# A nanobody against a bacterial DUF366 domain-containing protein

Target sequence: MRTLVSLEPRLDYVGIQLRPHFIRERFGLKGDAAVVFRGACRVEGTALVDLEDREAGAFIASNDMLHLMLERFEPDLPRMVMLQRLLADLVASRVRASVPEKAAVVRRDGDDVFVGDGKLTVSIATVSPVSGLIHLGVNVDDRDTPVTTAALDPLGIPVASFAQGLVDDLVHELDGIADAVSKVRPAHGGGDAG

Starting nanobody, numbered sequentially along the chain: EVQLVESGGGLVQPGGSLRLSCAASGFTISNALMAWFRQAPGKEREGVSGILVKSGATYYADSVKGRFTISSDNAKNTVYLQMNSLRPEDTAVYYCARAKGHIIRLKSTDGIAYWGKGTLVTVSS

Predicted complex (target, then binder):
């Protein structure tokens, strides 16, 4: 998987970026790729992918987030949902390592990461005709924002090193998965080697 | 302690206008996701409009879009709702709200941290 961390210039996430070939067209990364950029978040109306949020008339907004976008050219929604949760766990693990005094209150619940009662992340997994897609947003600055959020700046976590570390952890996990797939044989294949 | 105090409600004829104000204390609205909700008699409380104050990004229920305008004034720590072309179905108690997180839902009060006491708007001939 090709990766890029591109925190400047800022790029706002409005939901329309969650589409096939966005990473290639905007960042020049061909094939399976992940990119991290930084900017505001504003998602509403037809840009909402989650059906419960659409039904509830949700408006998602934040002033400052890291945005991880991932595209994999195999449209397999169950796999993308599993990868979304793995990615959320990678976020949680990196937060625990970065702020050990808060490790006991860092938790993943489904596709969400919390520090205490504060929600650190938003994310969605979906598919296009040609690819699986993930957006994961991580709050950077919430000092004057909602009382029930968590964010990297108040936790004292350097944003650039967090972004690069998250991408490196993701690549390491994906490489390990590819290796594991390539070295197993079918269970109980009647003694056949293959 | 966080307080949200609404004002500007009253009786108005159909087609009229009102401007609601929400004075906030105990926090600075500058980075907050702020909203107006309303509750008509016998109905559940519903979202009307929201604003992410710092960026000025706004959101409206379809029933009020084009007629209502949400705005803010950081110097006064105040959020406004300008209501034009008022209809009898706009009759409700209007509540100022501050979101817990990054999401306002029009059809749910989930995700709201603080509520004002409300101001009554009556649209009647």
């Amino acid at each position: 998987m090709r990766t890029l961390v591109s925190l400047e210039p800022r790029l706002d996430y409005v939901g329309i970026q969650l589409r096939p070939h966005f990473i290639r067209e905007r960042f020049g990364l061909k094939g399976d790729a992940a990119v991290v950029f930084r900017g505001a978040c504003r998602v509403e109306g037809t840009a909402l992918v989650d059906l419960e949020d659409r039904e509830a008339g949700a408006f998602i907004a934040s002033n400052d987030m890291l945005h991880l976008m991932l595209e994999r050219f195999e449209p397999d929604l169950p796999r993308m949902v599993m990868l979304q949760r793995l990615l959320a766990d990678l976020v949680a693990s990196r937060v625990r390592a970065s702020v050990p005094e808060k490790a006991a209150v860092v938790r993943r619940d489904g596709d969400d990461v919390f520090v205490g009662d504060g929600k650190l992340t938003v994310s969605i997994a979906t598919v296009s005709p040609v690819s699986g897609l993930i957006h994961l947003g991580v709050n950077v600055d919430d000092r004057d924002t909602p009382v029930t959020t968590a964010a990297l700046d108040p936790l004292g976590i350097p944003v650039a090193s967090f972004a690069q570390g998250l991408v490196d952890d993701l690549v390491h996990e994906l490489d390990g998965i590819a290796d594991a797939v390539s070295k197993v044989r079918p269970a109980h294949g009647g003694g056949d080697a293959g | 302690e966080v307080q949200l105090v609404e004002s500007g409600g009253g009786l108005v004829q159909p087609g009229g206008s009102l401007r609601l104000s929400c004075a906030a204390s105990g926090f600075t609205i500058s980075n907050a996701l702020m909203a107006w909700f309303r509750q008509a008699p016998g109905k559940e409380r519903e979202g009307v409009s929201g604003i992410l104050v710092k960026s000025g990004a706004t959101y409206y229920a379809d029933s009020v879009k084009g007629r209502f305008t949400i705005s803010s004034d950081n110097a006064k720590n105040t959020v406004y709702l300008q209501m034009n072309s008022l209809r009898p179905e706009d009759t409700a108690v209007y509540y100022c709200a501050r979101a817990k997180g990054h999401i306002i839902r029009l059809k749910s009060t989930d995700g709201i941290a603080y509520w004002g006491k409300g101001t009554l708007v009556t649209v009647s001939s």

Every structure and binding outcome described here is computed, and none is measured.

## CDR3 and CDR2 against the target's strands

Does Gly101Leu disrupt association with the target? No, predicted association is essentially unaffected. In CDR3, glycine only grazes target Thr148 and Thr149, while leucine rests against target Lys119 and Thr148. Binder Lys107 meanwhile loses its hydrogen bond to the backbone of target Glu55, which may offset the gain. The starting design remains the running best.

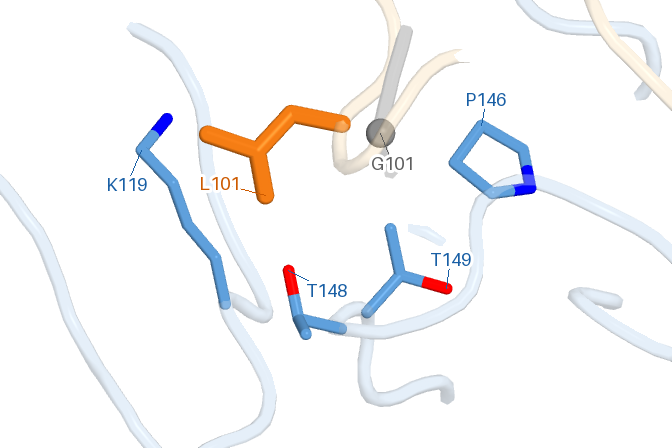
Gly101Leu beside target Lys119, Thr148 and Thr149, with the old side chain gray, the new one orange and target residues blue. The close-ups each come from a single predicted structure, whose polar contacts are dashed; some don't hold up in repeat predictions, and the text doesn't count them.

Would Leu52Thr/Arg98Gln/Ile104Trp tighten or loosen the grip? Loosen it greatly, the prediction says. Originally, CDR2 Leu52 covers target Ala61, Ser62 and Asn63, while in CDR3 Arg98 touches target Pro146 and Ile104 pairs its backbone with target Phe59. The variant has no reliable bound structure, so the cause is unresolved, and it is dropped.

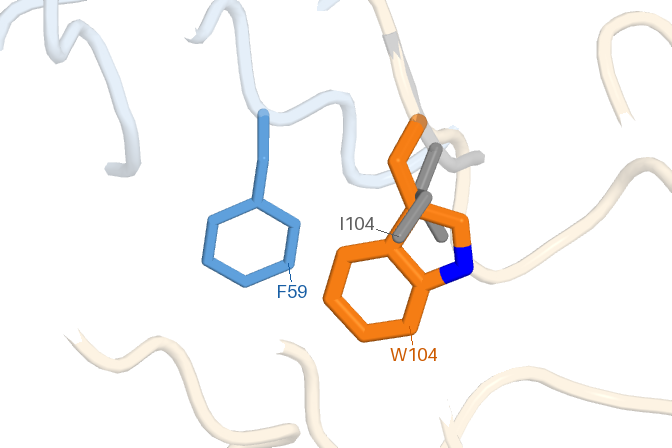
Ile104Trp beside target Phe59.

Is the Gly101Ala/Leu106Ile/Lys107Pro variant going to bind worse? Yes, it is predicted to be far worse, and is discarded. Binder Leu106 and Lys107 normally make backbone hydrogen bonds with target Ala56, and Leu106 also with Gly57. Proline lacks a backbone NH and could break this pairing, but with three replacements and no trustworthy pose, that is only an inference.

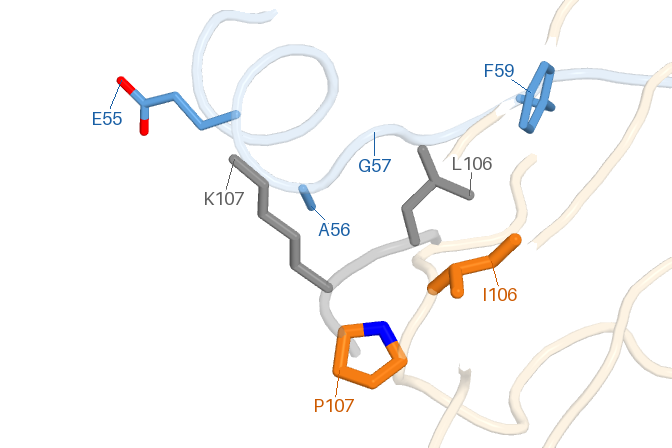
Leu106Ile/Lys107Pro near target Glu55, Ala56, Gly57 and Phe59.

Is Leu52Ala a favourable change for binding? No, it is computed to be unfavourable. The binder's leucine spans target Ala61 through Asn63, whereas alanine merely brushes target Phe59 and Ala61. A methyl group seems too short to cover this patch, and leucine stays.

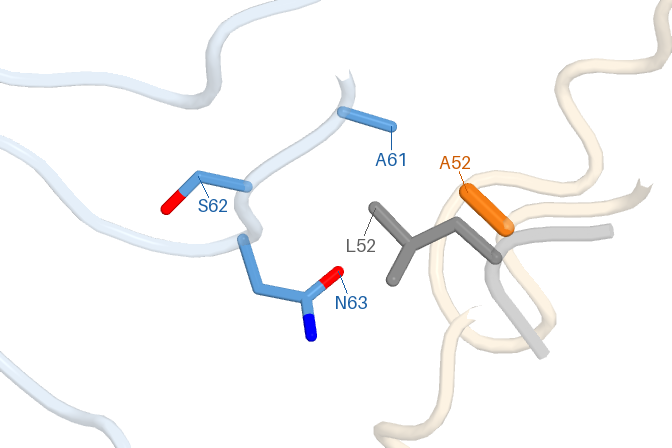
Leu52Ala facing target Ala61, Ser62 and Asn63.

True or false: Tyr59Val strengthens binding. True, predicted binding improves, and this becomes the running best. The CDR2 tyrosine lies against target Glu44, Gly57 and Phe59 and hydrogen-bonds to the Gly57 backbone. Valine keeps only the nonpolar contact with Phe59. Binder Arg105 also loses its salt bridge to target Asp53, and binder Lys107 its bond to target Glu55. These losses do not explain the improvement.

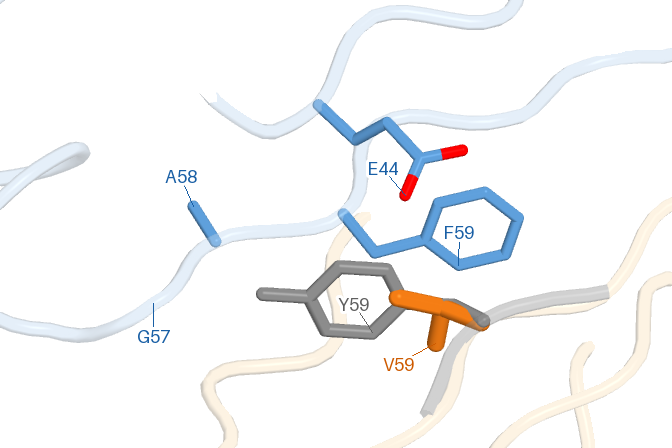
Tyr59Val among target Glu44, Gly57, Ala58 and Phe59.

## CDR1 and the surface around target Phe59

Does Asn31Tyr/Arg98Glu/His102Tyr disrupt association? No, the modelled association is about the same. In CDR1, Tyr31 trades asparagine's hydrogen bond to target Arg143 for one to target Asn63. Binder Glu98 settles against target Pro146. Binder Tyr102 keeps histidine's backbone pairing with target Ala61, gives up its hydrogen bond to target Asn139, and bonds to the backbone of target Lys119 and Thr121. These exchanges bring no net benefit and are not kept.

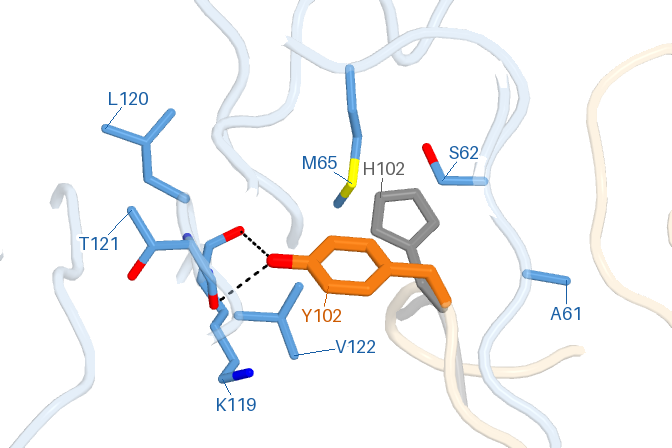
His102Tyr near target Ala61, Met65, Lys119, Thr121 and Val122.

Would Leu33Tyr tighten or loosen the grip? It is expected to loosen it sharply. This CDR1 leucine sits against target Phe59, and with tyrosine no dependable complex emerges. A large, rigid ring probably fits poorly here, so leucine is retained.

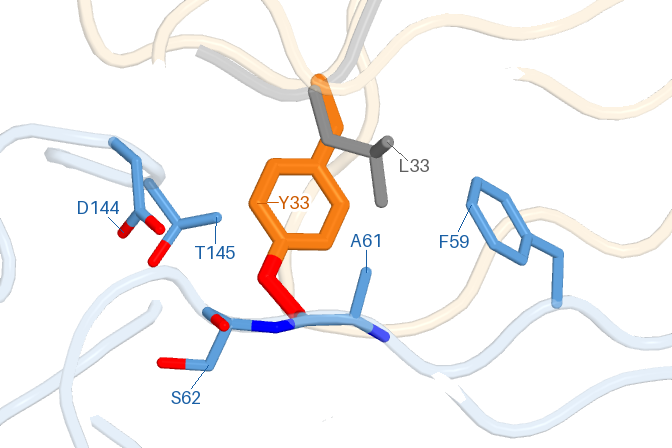
Leu33Tyr near target Phe59, Ala61 and Ser62.

Is the Ser55Arg/Ile103Leu/Arg105Ser variant going to bind worse? Yes, much worse by prediction, and it is set aside. CDR2 Ser55 hardly reaches target Asn63, while in CDR3 Ile103 leans on target Ile60 and Arg105 on target Ala56 and Ala58. Serine would offer less packing surface than arginine, but the variant's pose is too uncertain to single out a cause.

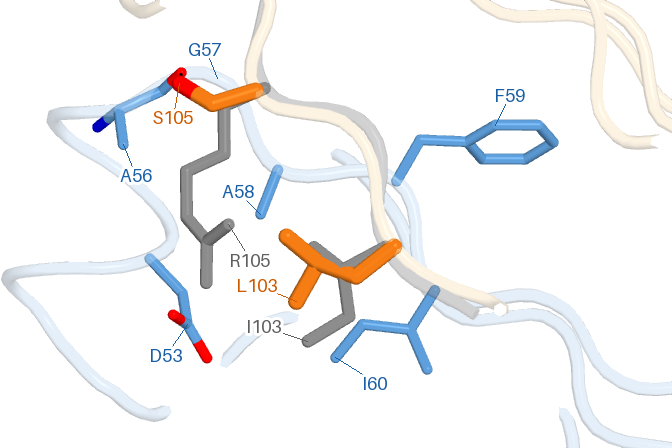
Ile103Leu/Arg105Ser near target Asp53, Ala56, Ala58 and Ile60.

Is Ala57Trp/Ile103Met/Leu106Phe a favourable change? Yes, it is predicted to be favourable and becomes the running best. In CDR2, alanine touches only target Arg42, while tryptophan spreads across Arg42, Glu44, Phe59 and Ala61. Binder Met103 holds on to target Ile60 and adds Asp53 and Ala58. Binder Phe106 keeps its backbone bonds and meets target Phe59. Broader packing plausibly outweighs the lost hydrogen bond from binder Thr58 to target Arg42, though the three replacements cannot be credited separately.

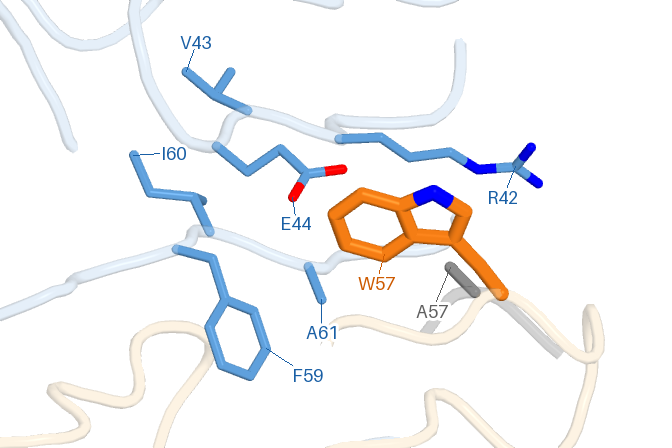
Ala57Trp over target Arg42, Glu44, Phe59 and Ala61.

True or false: Leu33Phe strengthens binding. False; predicted binding weakens. Phenylalanine touches the same target residues as leucine, Phe59 and Ala61, but other contacts slip: binder Val59 leaves target Glu44, Ile104 stops packing against target Phe59, and Lys107 loses its bond to target Glu55. As with tyrosine, the ring may crowd the site. Leucine stays.

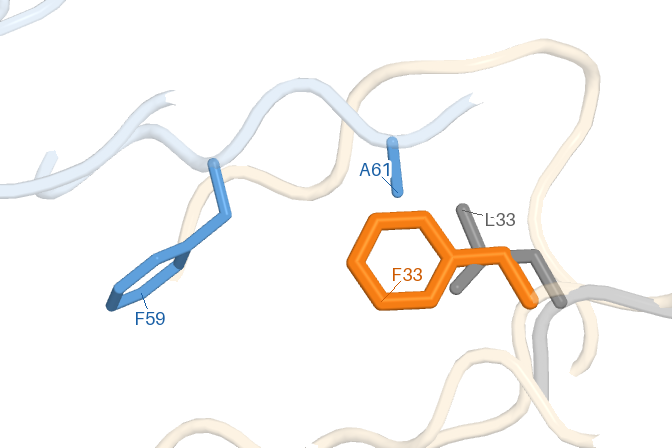
Leu33Phe against target Phe59 and Ala61.

Does Leu52Tyr/Arg98Gly/Phe106Met disrupt association? Yes, the computed association is weaker, and the running best stands. Binder Tyr52 covers leucine's patch and adds a hydrogen bond to the backbone of target Asn63. Gly98 makes no lasting contact, and Met106 still pairs with target Ala56 and Gly57. Several binder residues gain contact with target Pro146, while binder Leu33 loses target Ala61 and His102 loses target Met65. The binder may be seated less well, but no one replacement is implicated.

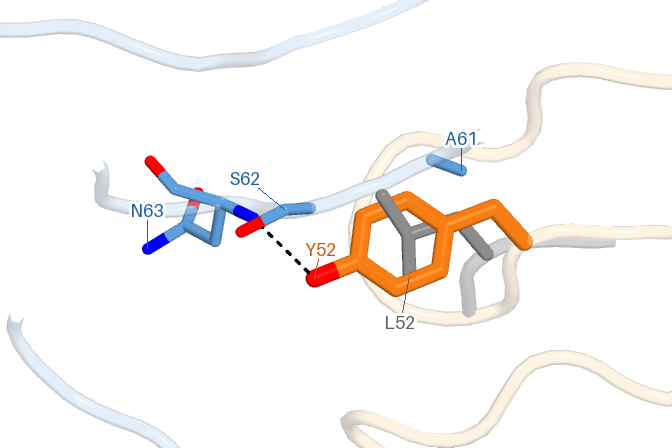
Leu52Tyr beside target Ala61, Ser62 and Asn63.

## The target's acidic loop and the Ala61 backbone

Would Ser30Arg/His102Pro/Gly111Asp tighten or loosen the grip? Tighten it, according to the prediction, and all three are carried forward. CDR1 Ser30 has no steady partner, but arginine forms salt bridges with target Asp142 and Asp144. Binder Pro102 gives up histidine's bond to target Asn139 while preserving the Ala61 backbone pairing and Met65 contact, and nearby binder Lys100 gains a backbone bond with target Lys119. Position 111 makes no steady contact either way. Charge pairing and a stiffer CDR3 are both plausible, untested explanations.

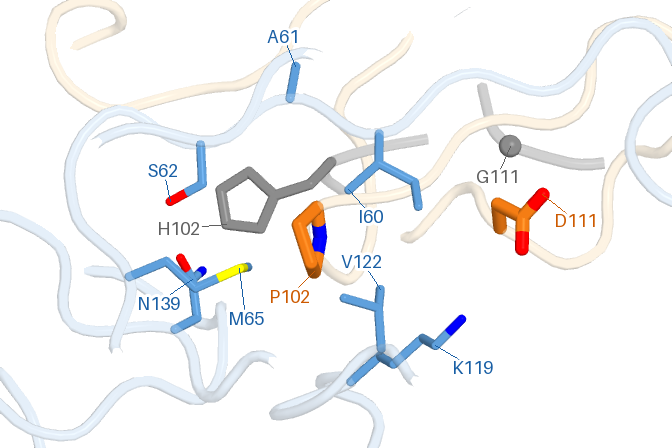
His102Pro/Gly111Asp, with target Ala61, Met65, Lys119 and Asn139.

Is the Val59Ile/Pro102Gly/Lys107Gln variant going to bind worse? Yes, the predicted loss is large, and it is not adopted. Binder Ile59 adds contact with target Glu44, but Gly102 loses target Met65 and Gln107 loses the bond to the backbone of target Glu55. Binder Asn31, Leu33 and Trp57 each shed a contact too. Glycine may leave CDR3 too flexible, although its effect is not isolated.

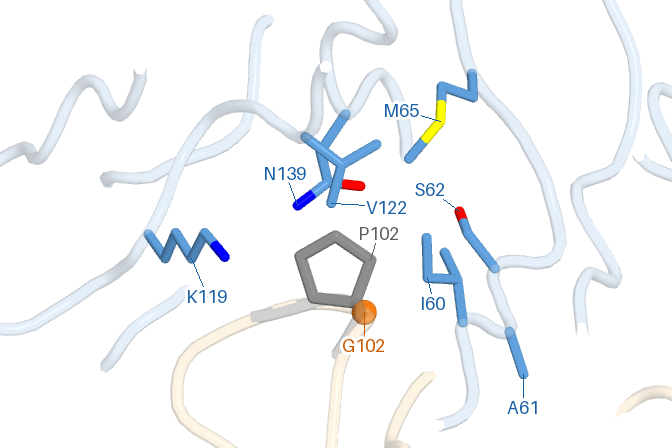
Pro102Gly near target Ala61, Ser62 and Met65.

## Binder positions 59 and 98 and the CDR3 backbone

Is Gly26Gln/Val59Leu/Arg98Tyr a favourable change? It is predicted to be neutral, so the running best stands. CDR1 Gln26, like glycine, just skims target Pro146. Binder Leu59 keeps target Phe59 and adds Glu44, while Tyr98 replaces arginine's glancing contacts with a hydrogen bond to target Thr145. These additions appear to matter little, or to cancel against unseen costs.

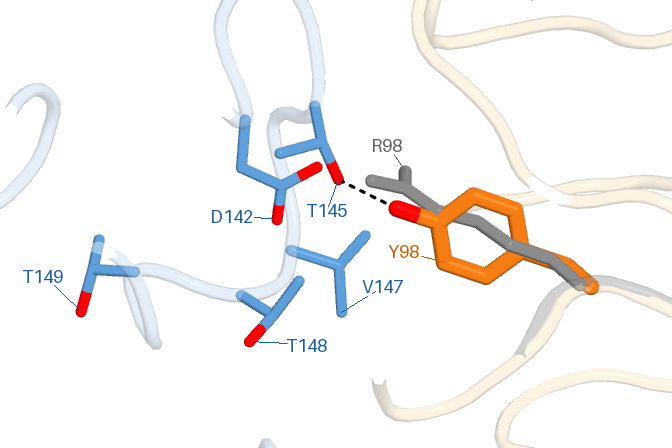
Arg98Tyr near target Thr145, Val147 and Thr149.

True or false: Val59Arg/Arg98Trp/Pro102Tyr strengthens binding. False; modelled binding gets weaker, and the variant is dropped. Binder Arg59 forms a salt bridge with target Glu44, Trp98 lies along target Asp144 to Pro146, and Tyr102 reaches well beyond Met65 to target Lys119, Val122 and Asn139. However, binder Asn31 leaves target Asp142, and binder Lys100 loses its backbone bond with target Lys119. The added bulk may displace contacts that matter more.

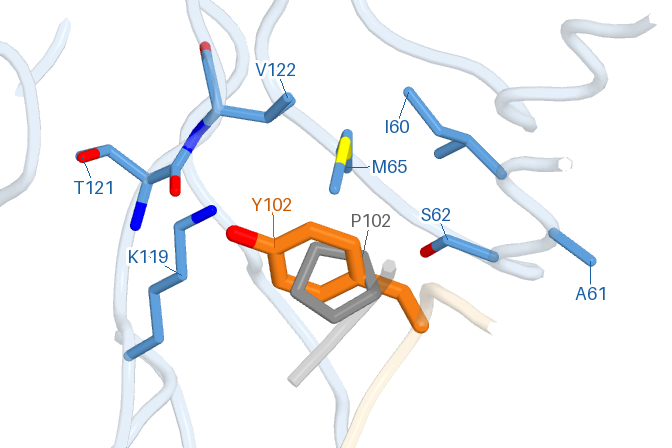
Pro102Tyr among target Ser62, Met65, Lys119, Thr121 and Val122.

Does Pro102Asn/Met103Ile/Lys107Gly disrupt association? Yes, severely in the prediction, so the running best is unchanged. Binder Asn102 adds hydrogen bonds to target Ala61 and Asn139 but loses Met65. Ile103 packs against target Ala58 as well as Ile60, and binder Arg105 regains its salt bridge with target Asp53. Gly107 keeps only its backbone bond to target Ala56, losing the packing there and the Glu55 bond. Removing both proline and lysine may destabilize the bound loop more than the new bonds help.

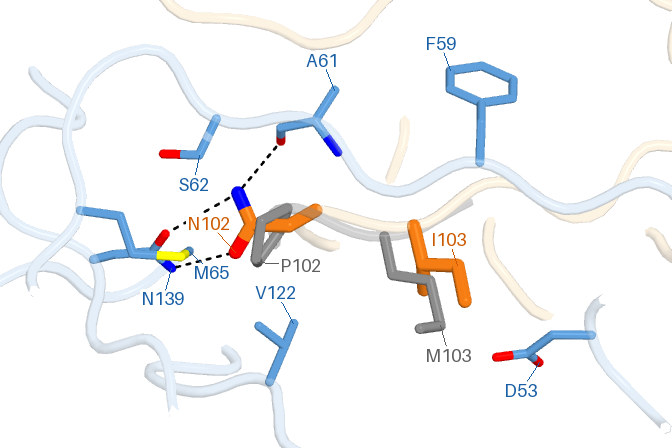
Pro102Asn/Met103Ile near target Phe59, Ala61, Met65 and Asn139.

Would Leu52Ile/Trp57Arg/Ile104Leu tighten or loosen the grip? The prediction is a far looser grip, with no credible pose, and the variant is discarded. Binder Leu52 and Trp57 both cover target Ala61, and binder Ile104 pairs with and packs against target Phe59. Arginine would replace a broad ring with a positive charge beside target Arg42, which could be repulsive, but the two changes in branching may also contribute.

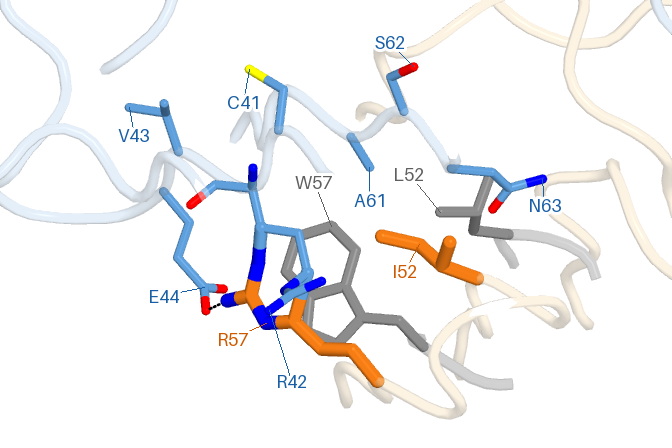
Leu52Ile/Trp57Arg near target Arg42, Glu44, Ala61 and Asn63.

## What this target wants from a binder

The best design overall carries Ser30Arg/Ala57Trp/Tyr59Val/His102Pro/Ile103Met/Leu106Phe/Gly111Asp. It is predicted to bind far better than the starting nanobody, with a confidently modelled interface.

Final sequence: EVQLVESGGGLVQPGGSLRLSCAASGFTIRNALMAWFRQAPGKEREGVSGILVKSGWTVYADSVKGRFTISSDNAKNTVYLQMNSLRPEDTAVYYCARAKGPMIRFKSTDDIAYWGKGTLVTVSS

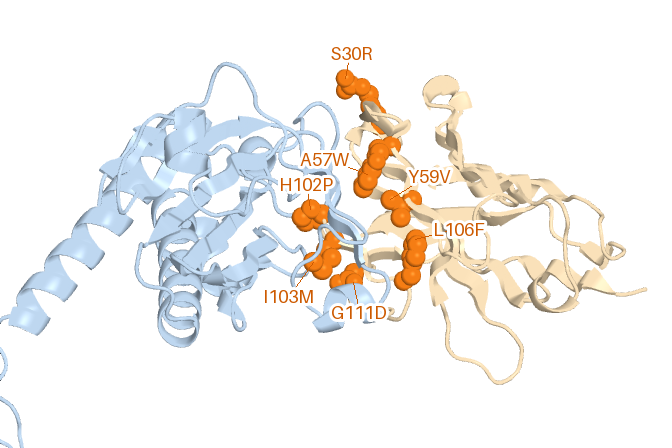
The final complex, with the target pale blue, the binder pale orange and side chains that differ from the start as orange spheres.

The predictions favor a CDR3 whose backbone, at positions 102, 104, 106 and 107, pairs with target Ala61, Phe59, Gly57 and Ala56. Around it they favor nonpolar side chains of the right size: leucine at binder positions 33 and 52, and compact valine at 59. Each is supported by single-replacement trials.

Support is less direct for residues that arrive in groups: binder Trp57 across target Arg42, Glu44 and Ala61, Met103 on target Ile60, Phe106 on target Phe59, Pro102 against target Met65, and positively charged Arg30 facing target Asp142 and Asp144.

The predictions disfavor aromatic rings at binder position 33 and shortening Leu52 to alanine. Every variant that replaces binder Lys107 or Ile104 also fares much worse, though always alongside other replacements. Extra hydrogen bonds and salt bridges do not reliably improve predicted binding, so the backbone pairing and the fit around target Phe59 and Ala61 come first.